The surface this binder covers is mostly one face of a helix. Val78, Lys81, Thr82, Phe83, Ala85 and Thr86 of the target line up along it, and just past its end come Ile88 in a loop, then Lys90 and Met91 as the chain enters a strand. It is a mixed patch: small and greasy in places, with threonine hydroxyls and lysine charges set among the apolar side chains. The target is a stress responsive protein from Rhodospirillales, possibly a single domain of it.

Target sequence: MSVFYHVVMMKYRDGADAAFHEKVQEYCQAIQEACAGVLSYDYATNKATRSQGFDYAILARFESEDHHDAYQIDPNHVAMKTFMATQIEKMVVLDCTAS

The binder is a nanobody, a single antibody domain that reaches its target mainly through three loops, CDR1, CDR2 and CDR3. Its residues are numbered straight along the chain, not by an antibody scheme.

Starting binder sequence: DVQLVESGGGLVQPGGSLRLSCAASESGFSKALRAWYRQGPGEQRELVAVIDPLLTTNYADSVKGRFTISRDNAKNMVYLLMSNLRPEDTAVYYCNRFFGEPWGQGTQVTVSS

In the starting model, CDR1 offers Leu33 to Lys81. CDR2 lays Val50, Asp52 and Asn58 along the helix, helped by Leu47 from the framework, and CDR3 brings Phe98 and Phe99 to the far end. Every structure and every change in binding described here is computed by a prediction model; nothing has been measured in a lab. Each step is compared with the baseline, the best design so far.

The first step is D52E, in CDR2. The baseline's Asp52 rests against the target's Val78 and hydrogen-bonds to Thr82. Swapping in D52E is predicted to leave the binder a much weaker binder of the target, so Asp52 stays. The model no longer settles on a clear placement, and no contacts can be read for Glu52. Glutamate keeps the charge but is longer, so the likely problem is fit.

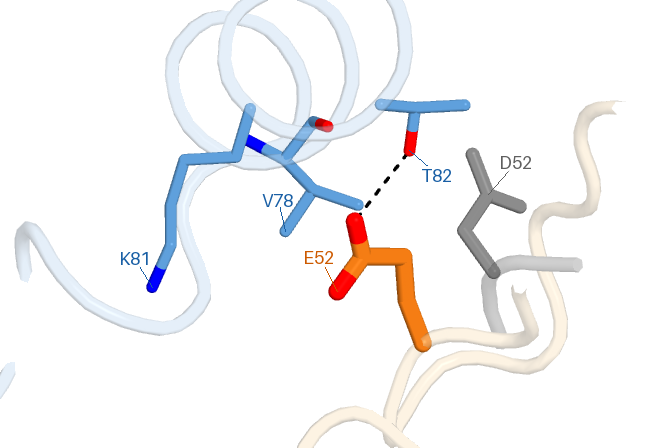
Close-up of D52E, with the old side chain in gray, the new one in orange and the target's Val78, Lys81 and Thr82 in blue. Only one of the repeated predictions is pictured each time, with dashes for its possible hydrogen bonds; only those that persist from model to model count as bonds in the text.

The next step pairs L33E in CDR1 with F99H in CDR3. Leu33 sits against the target's Lys81, while Phe99 covers Ile88, Lys90 and Met91. L33E with F99H in the binder, when compared with the baseline, produces far looser binding in the prediction, and neither is kept. The model loses its grip on how the binder docks. Both substitutions put a more polar group where an apolar one was, which may be the trouble, but the pair can't say which matters more.

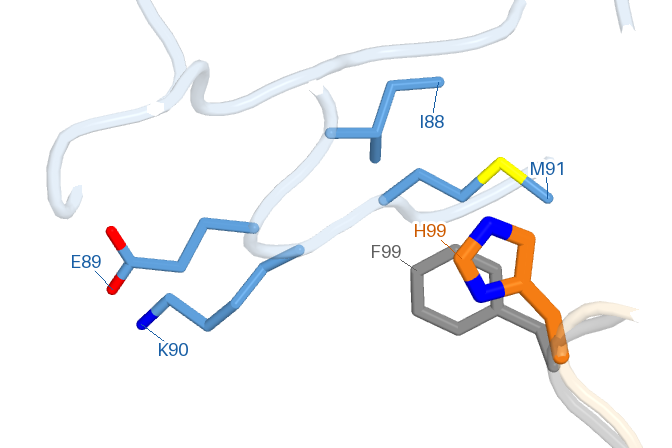
Close-up of F99H laid onto the earlier design's pose, with the target's Ile88, Glu89, Lys90 and Met91.

L33Y returns to CDR1 alone. Leu33 still has the target's Lys81 as its partner, and tyrosine would swap a compact greasy side chain for an aromatic ring with a hydroxyl. Predicted binding change for L33Y: a large decrease. Leu33 stays in the baseline. The modelled complex is too uncertain to show where Tyr33 would go. One possible reason is that the hydroxyl is unwelcome in a spot that leucine fills with purely apolar surface.

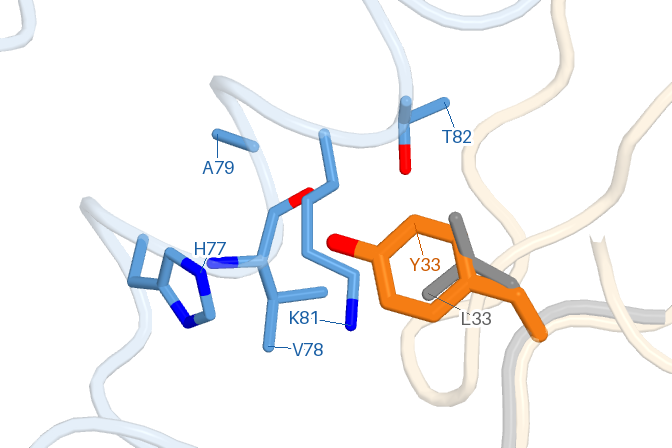
Close-up of L33Y laid onto the earlier design's pose, with the target's His77, Val78, Ala79, Lys81 and Thr82.

Now T56L in CDR2 is combined with F99M in CDR3. Thr56 only grazes the target's Thr82, whereas Phe99 covers Ile88, Lys90 and Met91. Swapping in T56L and F99M is predicted to leave the binder a weaker binder of the target, though this time the drop is not a drastic one. The baseline is unchanged. Leu56 reaches Ala79, a new contact, while Met99 keeps Lys90 and Met91 but lets go of Ile88. Methionine is apolar but lacks the flat aromatic ring, which may account for some of the loss; the share due to Leu56 is unknown.

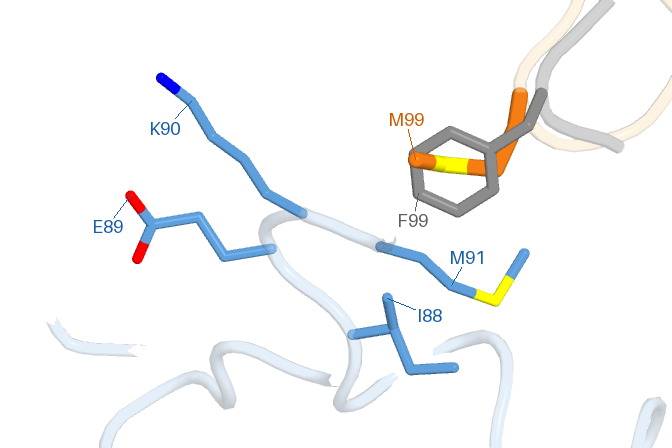
Close-up of F99M, with the target's Ile88, Glu89, Lys90 and Met91.

V50L and F99W come together next, one in CDR2 and one in CDR3. Val50 nestles against the target's Ala85, and Phe99 against Ile88, Lys90 and Met91. V50L with F99W in the binder, when compared with the baseline, produces much looser binding in the prediction, and both are dropped. No dependable docking emerges for either new residue. Both side chains are larger than the ones they replace, so crowding is a fair guess, but the two effects cannot be separated.

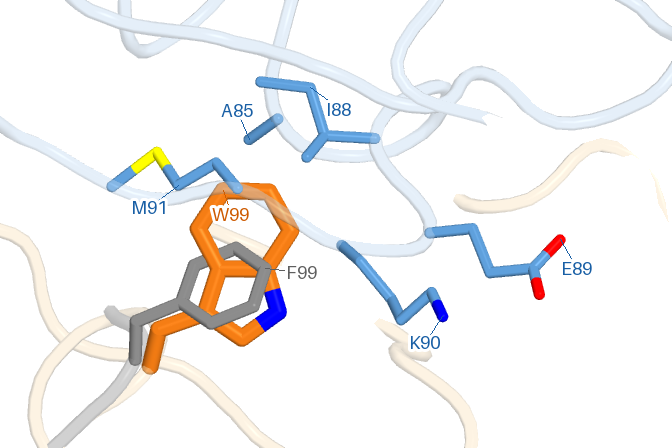
Close-up of F99W laid onto the earlier design's pose, with the target's Ala85, Ile88, Glu89, Lys90 and Met91.

L33Y and D52E, each already seen alone, are now tried as a pair. Leu33 touches the target's Lys81, and Asp52 touches Val78 and hydrogen-bonds to Thr82. Predicted binding change for L33Y with D52E: a large decrease. The baseline keeps Leu33 and Asp52. Again the model cannot place the complex with confidence. Each substitution is predicted to do serious harm by itself, and nothing here suggests that one makes up for the other.

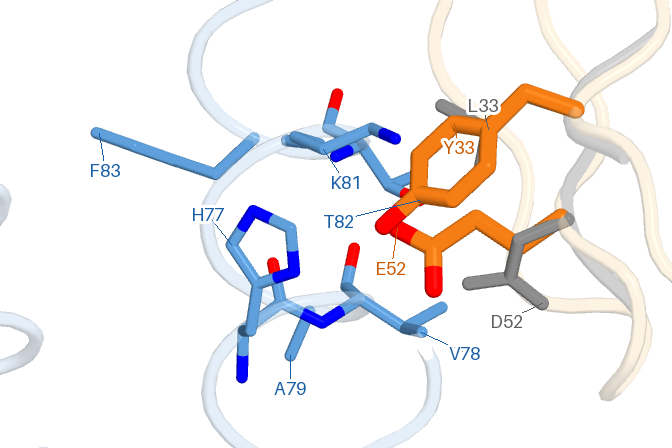
Close-up of L33Y and D52E laid onto the earlier design's pose, with the target's His77, Val78, Ala79, Lys81, Thr82 and Phe83.

L33E gets a step to itself. Leu33 lies against Lys81 of the target, so a glutamate here might look like an invitation to a salt bridge. Swapping in L33E is predicted to leave the binder a much weaker binder of the target, and leucine remains. No trustworthy pose appears, so no such salt bridge can be claimed. The likely lesson is that an apolar side chain is worth more here than a charge opposite to lysine's.

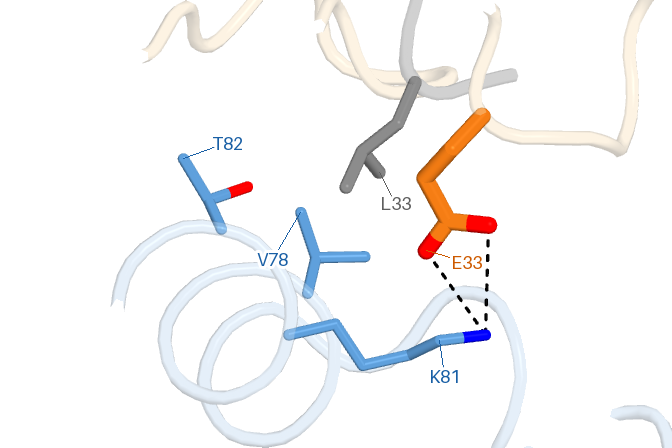
Close-up of L33E, with the target's Val78, Lys81 and Thr82.

F99N isolates the CDR3 position. Phe99 is the residue spread over the target's Ile88, Lys90 and Met91. F99N in the binder, when compared with the baseline, produces far looser binding in the prediction, and Phe99 stays. The model gives Asn99 no reliable position. Asparagine is small and polar, so it probably cannot replace the broad apolar cover that phenylalanine gives to Ile88 and Met91.

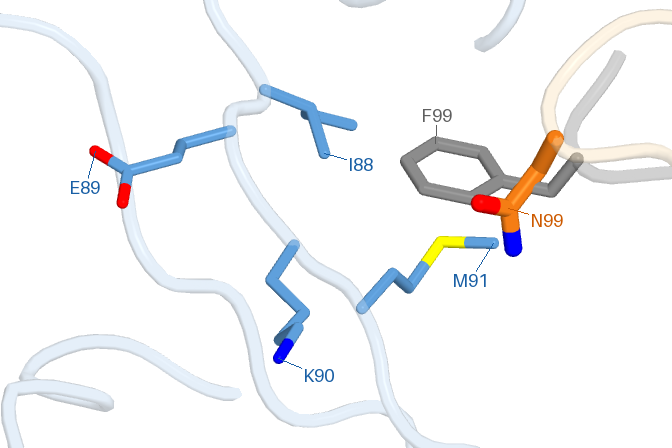
Close-up of F99N, with the target's Ile88, Glu89, Lys90 and Met91.

L33G strips the CDR1 position down to no side chain at all. What is at stake is Leu33's contact with the target's Lys81. Predicted binding change for L33G: a large decrease. The baseline holds on to Leu33. The docking becomes too vague to interpret. Glycine offers nothing to fill the space, and it also makes the chain more flexible, so either could contribute.

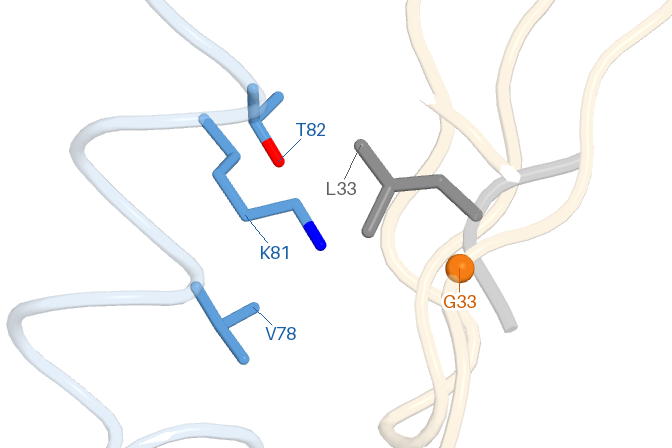
Close-up of L33G, with the target's Val78, Lys81 and Thr82.

N58L moves to the end of CDR2. Asn58 does two jobs: its side chain hydrogen-bonds to the target's backbone at Thr82 and Phe83, and it also rests against Thr82 and Thr86. Swapping in N58L is predicted to leave the binder a much weaker binder of the target, so Asn58 is retained. The model finds no firm arrangement for Leu58. Leucine is close to asparagine in size but cannot hydrogen-bond through its side chain, which points to the lost polar contacts.

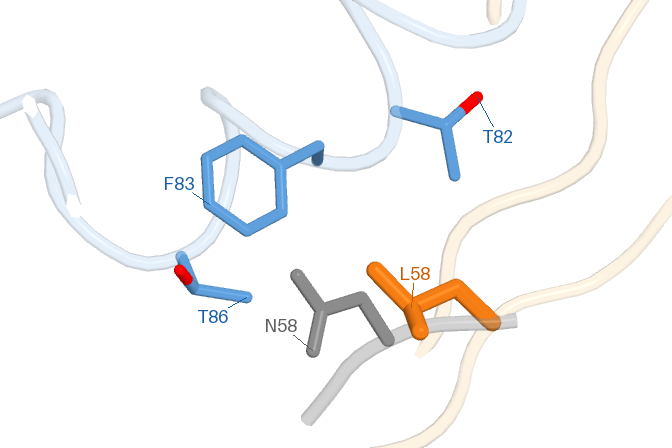
Close-up of N58L, with the target's Thr82, Phe83 and Thr86.

N58P tests the same position, with the same hydrogen bonds to the backbone of the target's Thr82 and Phe83 and the same contacts with Thr82 and Thr86 at stake. N58P in the binder, when compared with the baseline, produces far looser binding in the prediction, and asparagine stays once more. The predicted complex has no settled form. Proline's side chain cannot hydrogen-bond either, and its rigid ring may also disturb the loop.

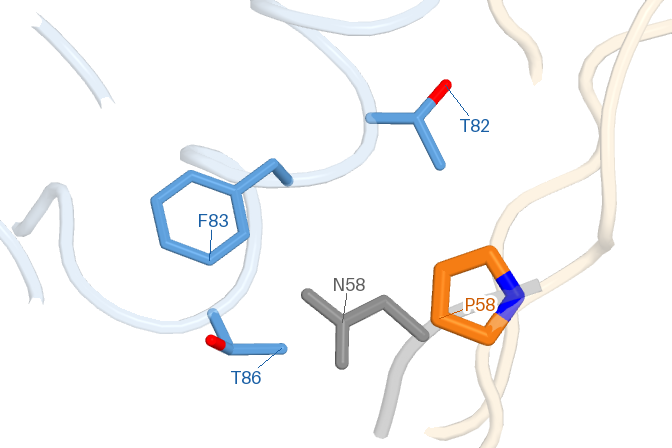
Close-up of N58P, with the target's Thr82, Phe83 and Thr86.

D52N goes back to the middle of CDR2. Asp52 touches the target's Val78 and hydrogen-bonds to Thr82; asparagine is nearly the same size but carries no charge. Predicted binding change for D52N: a large increase. Asn52 is carried forward into the new baseline. It keeps both the contact with Val78 and the hydrogen bond to Thr82, and elsewhere the binder's Phe98 now also meets Lys81. Removing the negative charge while keeping the size may be what helps, though the contacts alone don't explain so large a gain.

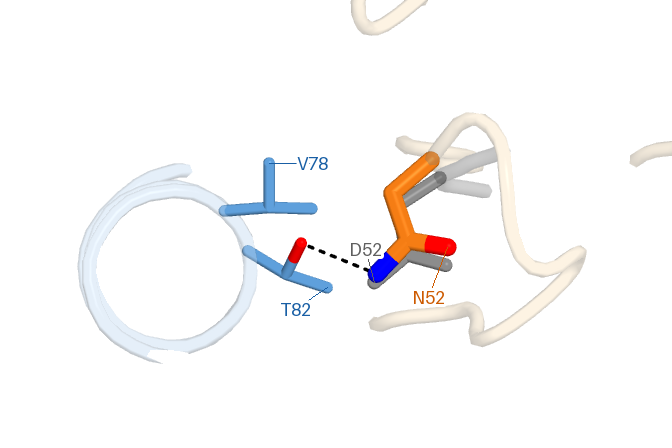
Close-up of D52N, with the target's Val78 and Thr82.

P53Y and N58Y, both in CDR2, are made together on this new baseline. Pro53 makes only glancing contact with the target's Val78, while Asn58 hydrogen-bonds to the backbone of Thr82 and Phe83 and leans on Thr86. Swapping in P53Y and N58Y is predicted to leave the binder a much weaker binder of the target, and neither is kept. The model can't commit to a pose. Tyrosine can hydrogen-bond, but it is far bulkier than asparagine, so size may be the obstacle at position 58; how much Tyr53 adds is unclear.

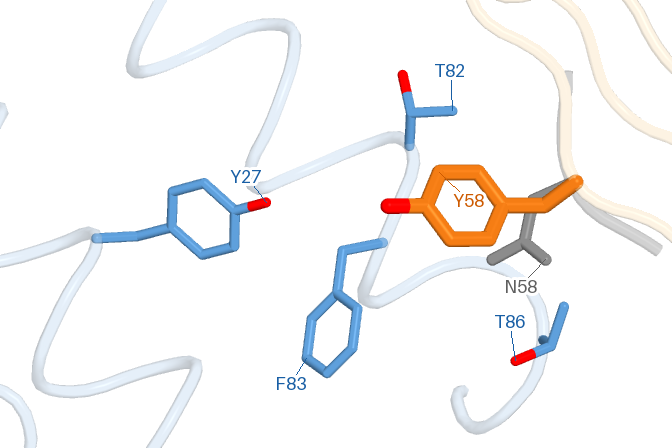
Close-up of N58Y, with the target's Tyr27, Thr82, Phe83 and Thr86.

L33F in CDR1 is paired with L54F in CDR2. Leu33 touches the target's Lys81, and Leu54 has no steady contact with the target. L33F with L54F in the binder, when compared with the baseline, produces tighter binding in the prediction, and both join the baseline. Phe33 now reaches Val78, Lys81 and Thr82, and Phe54 finds Val78, although Asn58 gives up its hydrogen bond to the backbone of Phe83. Two larger apolar rings covering more of the helix is a plausible reason, but the credit can't be divided between them.

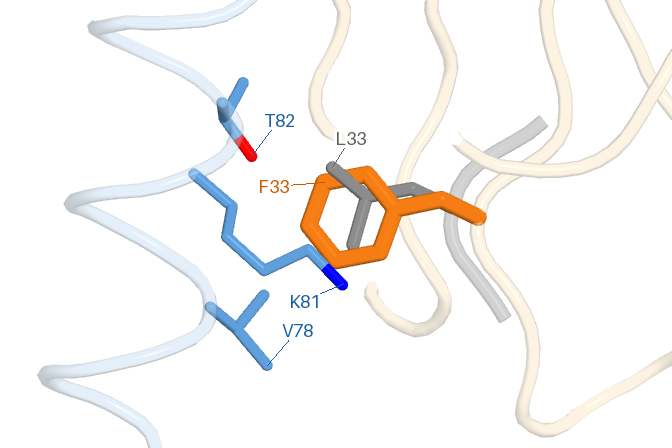
Close-up of L33F, with the target's Val78, Lys81 and Thr82.

R34M in CDR1 is joined by P53I in CDR2. Arg34 has no steady contact with the target, and Pro53 only brushes Val78. Predicted binding change for R34M with P53I: a decrease. The baseline keeps Arg34 and Pro53. Met34 still touches nothing steadily, while Ile53 gains Ile73 and Val78. Phe54 adds Pro75, Phe99 adds Glu89, and Asn58 regains its hydrogen bond to the backbone of Phe83, but Phe98 loses Ile88. That is more contact gained than lost, so the contacts don't explain the result.

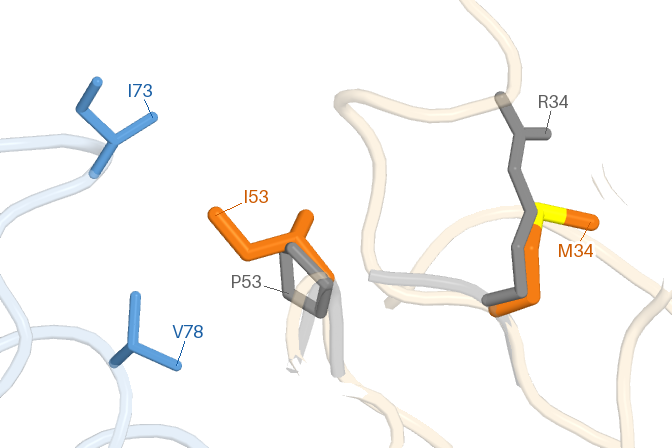
Close-up of P53I and R34M, with the target's Ile73 and Val78.

P53I is then tried without its partner. Pro53, as before, just skims the target's Val78. Swapping in P53I is predicted to leave the binder a weaker binder of the target, so proline stays. Ile53 again settles against Ile73 and Val78, and Phe99 again picks up Glu89. The substitution is therefore unfavorable in the model even without R34M. Losing proline's rigidity in the loop could be the cost, but the contacts themselves don't show it.

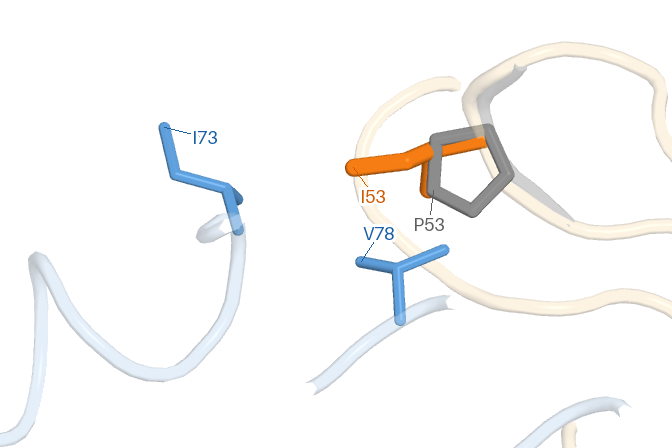
Close-up of P53I, with the target's Ile73 and Val78.

The best design overall is the baseline carrying D52N, L33F and L54F, with predicted binding far better than the start.

Final binder sequence: DVQLVESGGGLVQPGGSLRLSCAASESGFSKAFRAWYRQGPGEQRELVAVINPFLTTNYADSVKGRFTISRDNAKNMVYLLMSNLRPEDTAVYYCNRFFGEPWGQGTQVTVSS

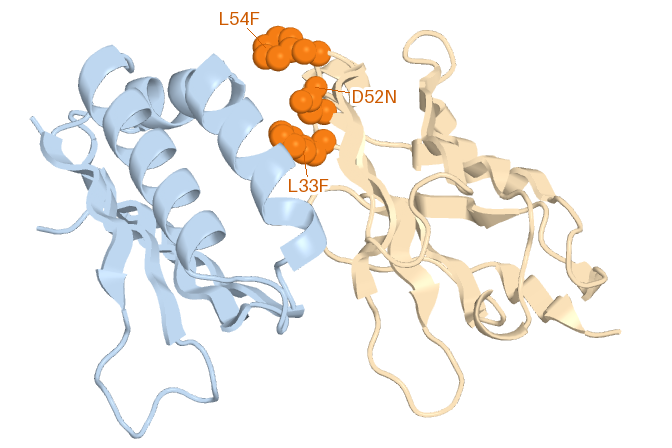
The whole final complex, with the target in pale blue, the binder in pale orange and the side chains that differ from the start as orange spheres.

What does this target want from a binder? The predictions favor an apolar side chain at position 33, over Val78, Lys81 and Thr82. Phenylalanine does well there alongside L54F, while tyrosine, glutamate and glycine all fare badly on the earlier baseline. Position 52 wants a short side chain that can hydrogen-bond to Thr82, and neutral asparagine is strongly preferred to aspartate, with the longer glutamate worse still. Position 58 wants asparagine, whose side chain bonds to the target's backbone at Thr82; leucine and proline fail there, and so does tyrosine, though only in company with P53Y.

At the far end, Phe98 covers Lys81, Ala85, Ile88 and Met91, and Phe99 covers Ile88 and Met91. Asparagine at 99 is clearly disfavored; histidine, methionine and tryptophan also appear in losing designs, but always with a second substitution. Val50 and Leu47 fill in around Ala85 and Thr86, and the framework's Glu46 forms a modelled salt bridge with the target's Arg13. Position 53 is best left as proline, even though isoleucine touches more of the target. That may be the most useful caution here: the predictions reward side chains that suit their spot, not simply those that make more contact.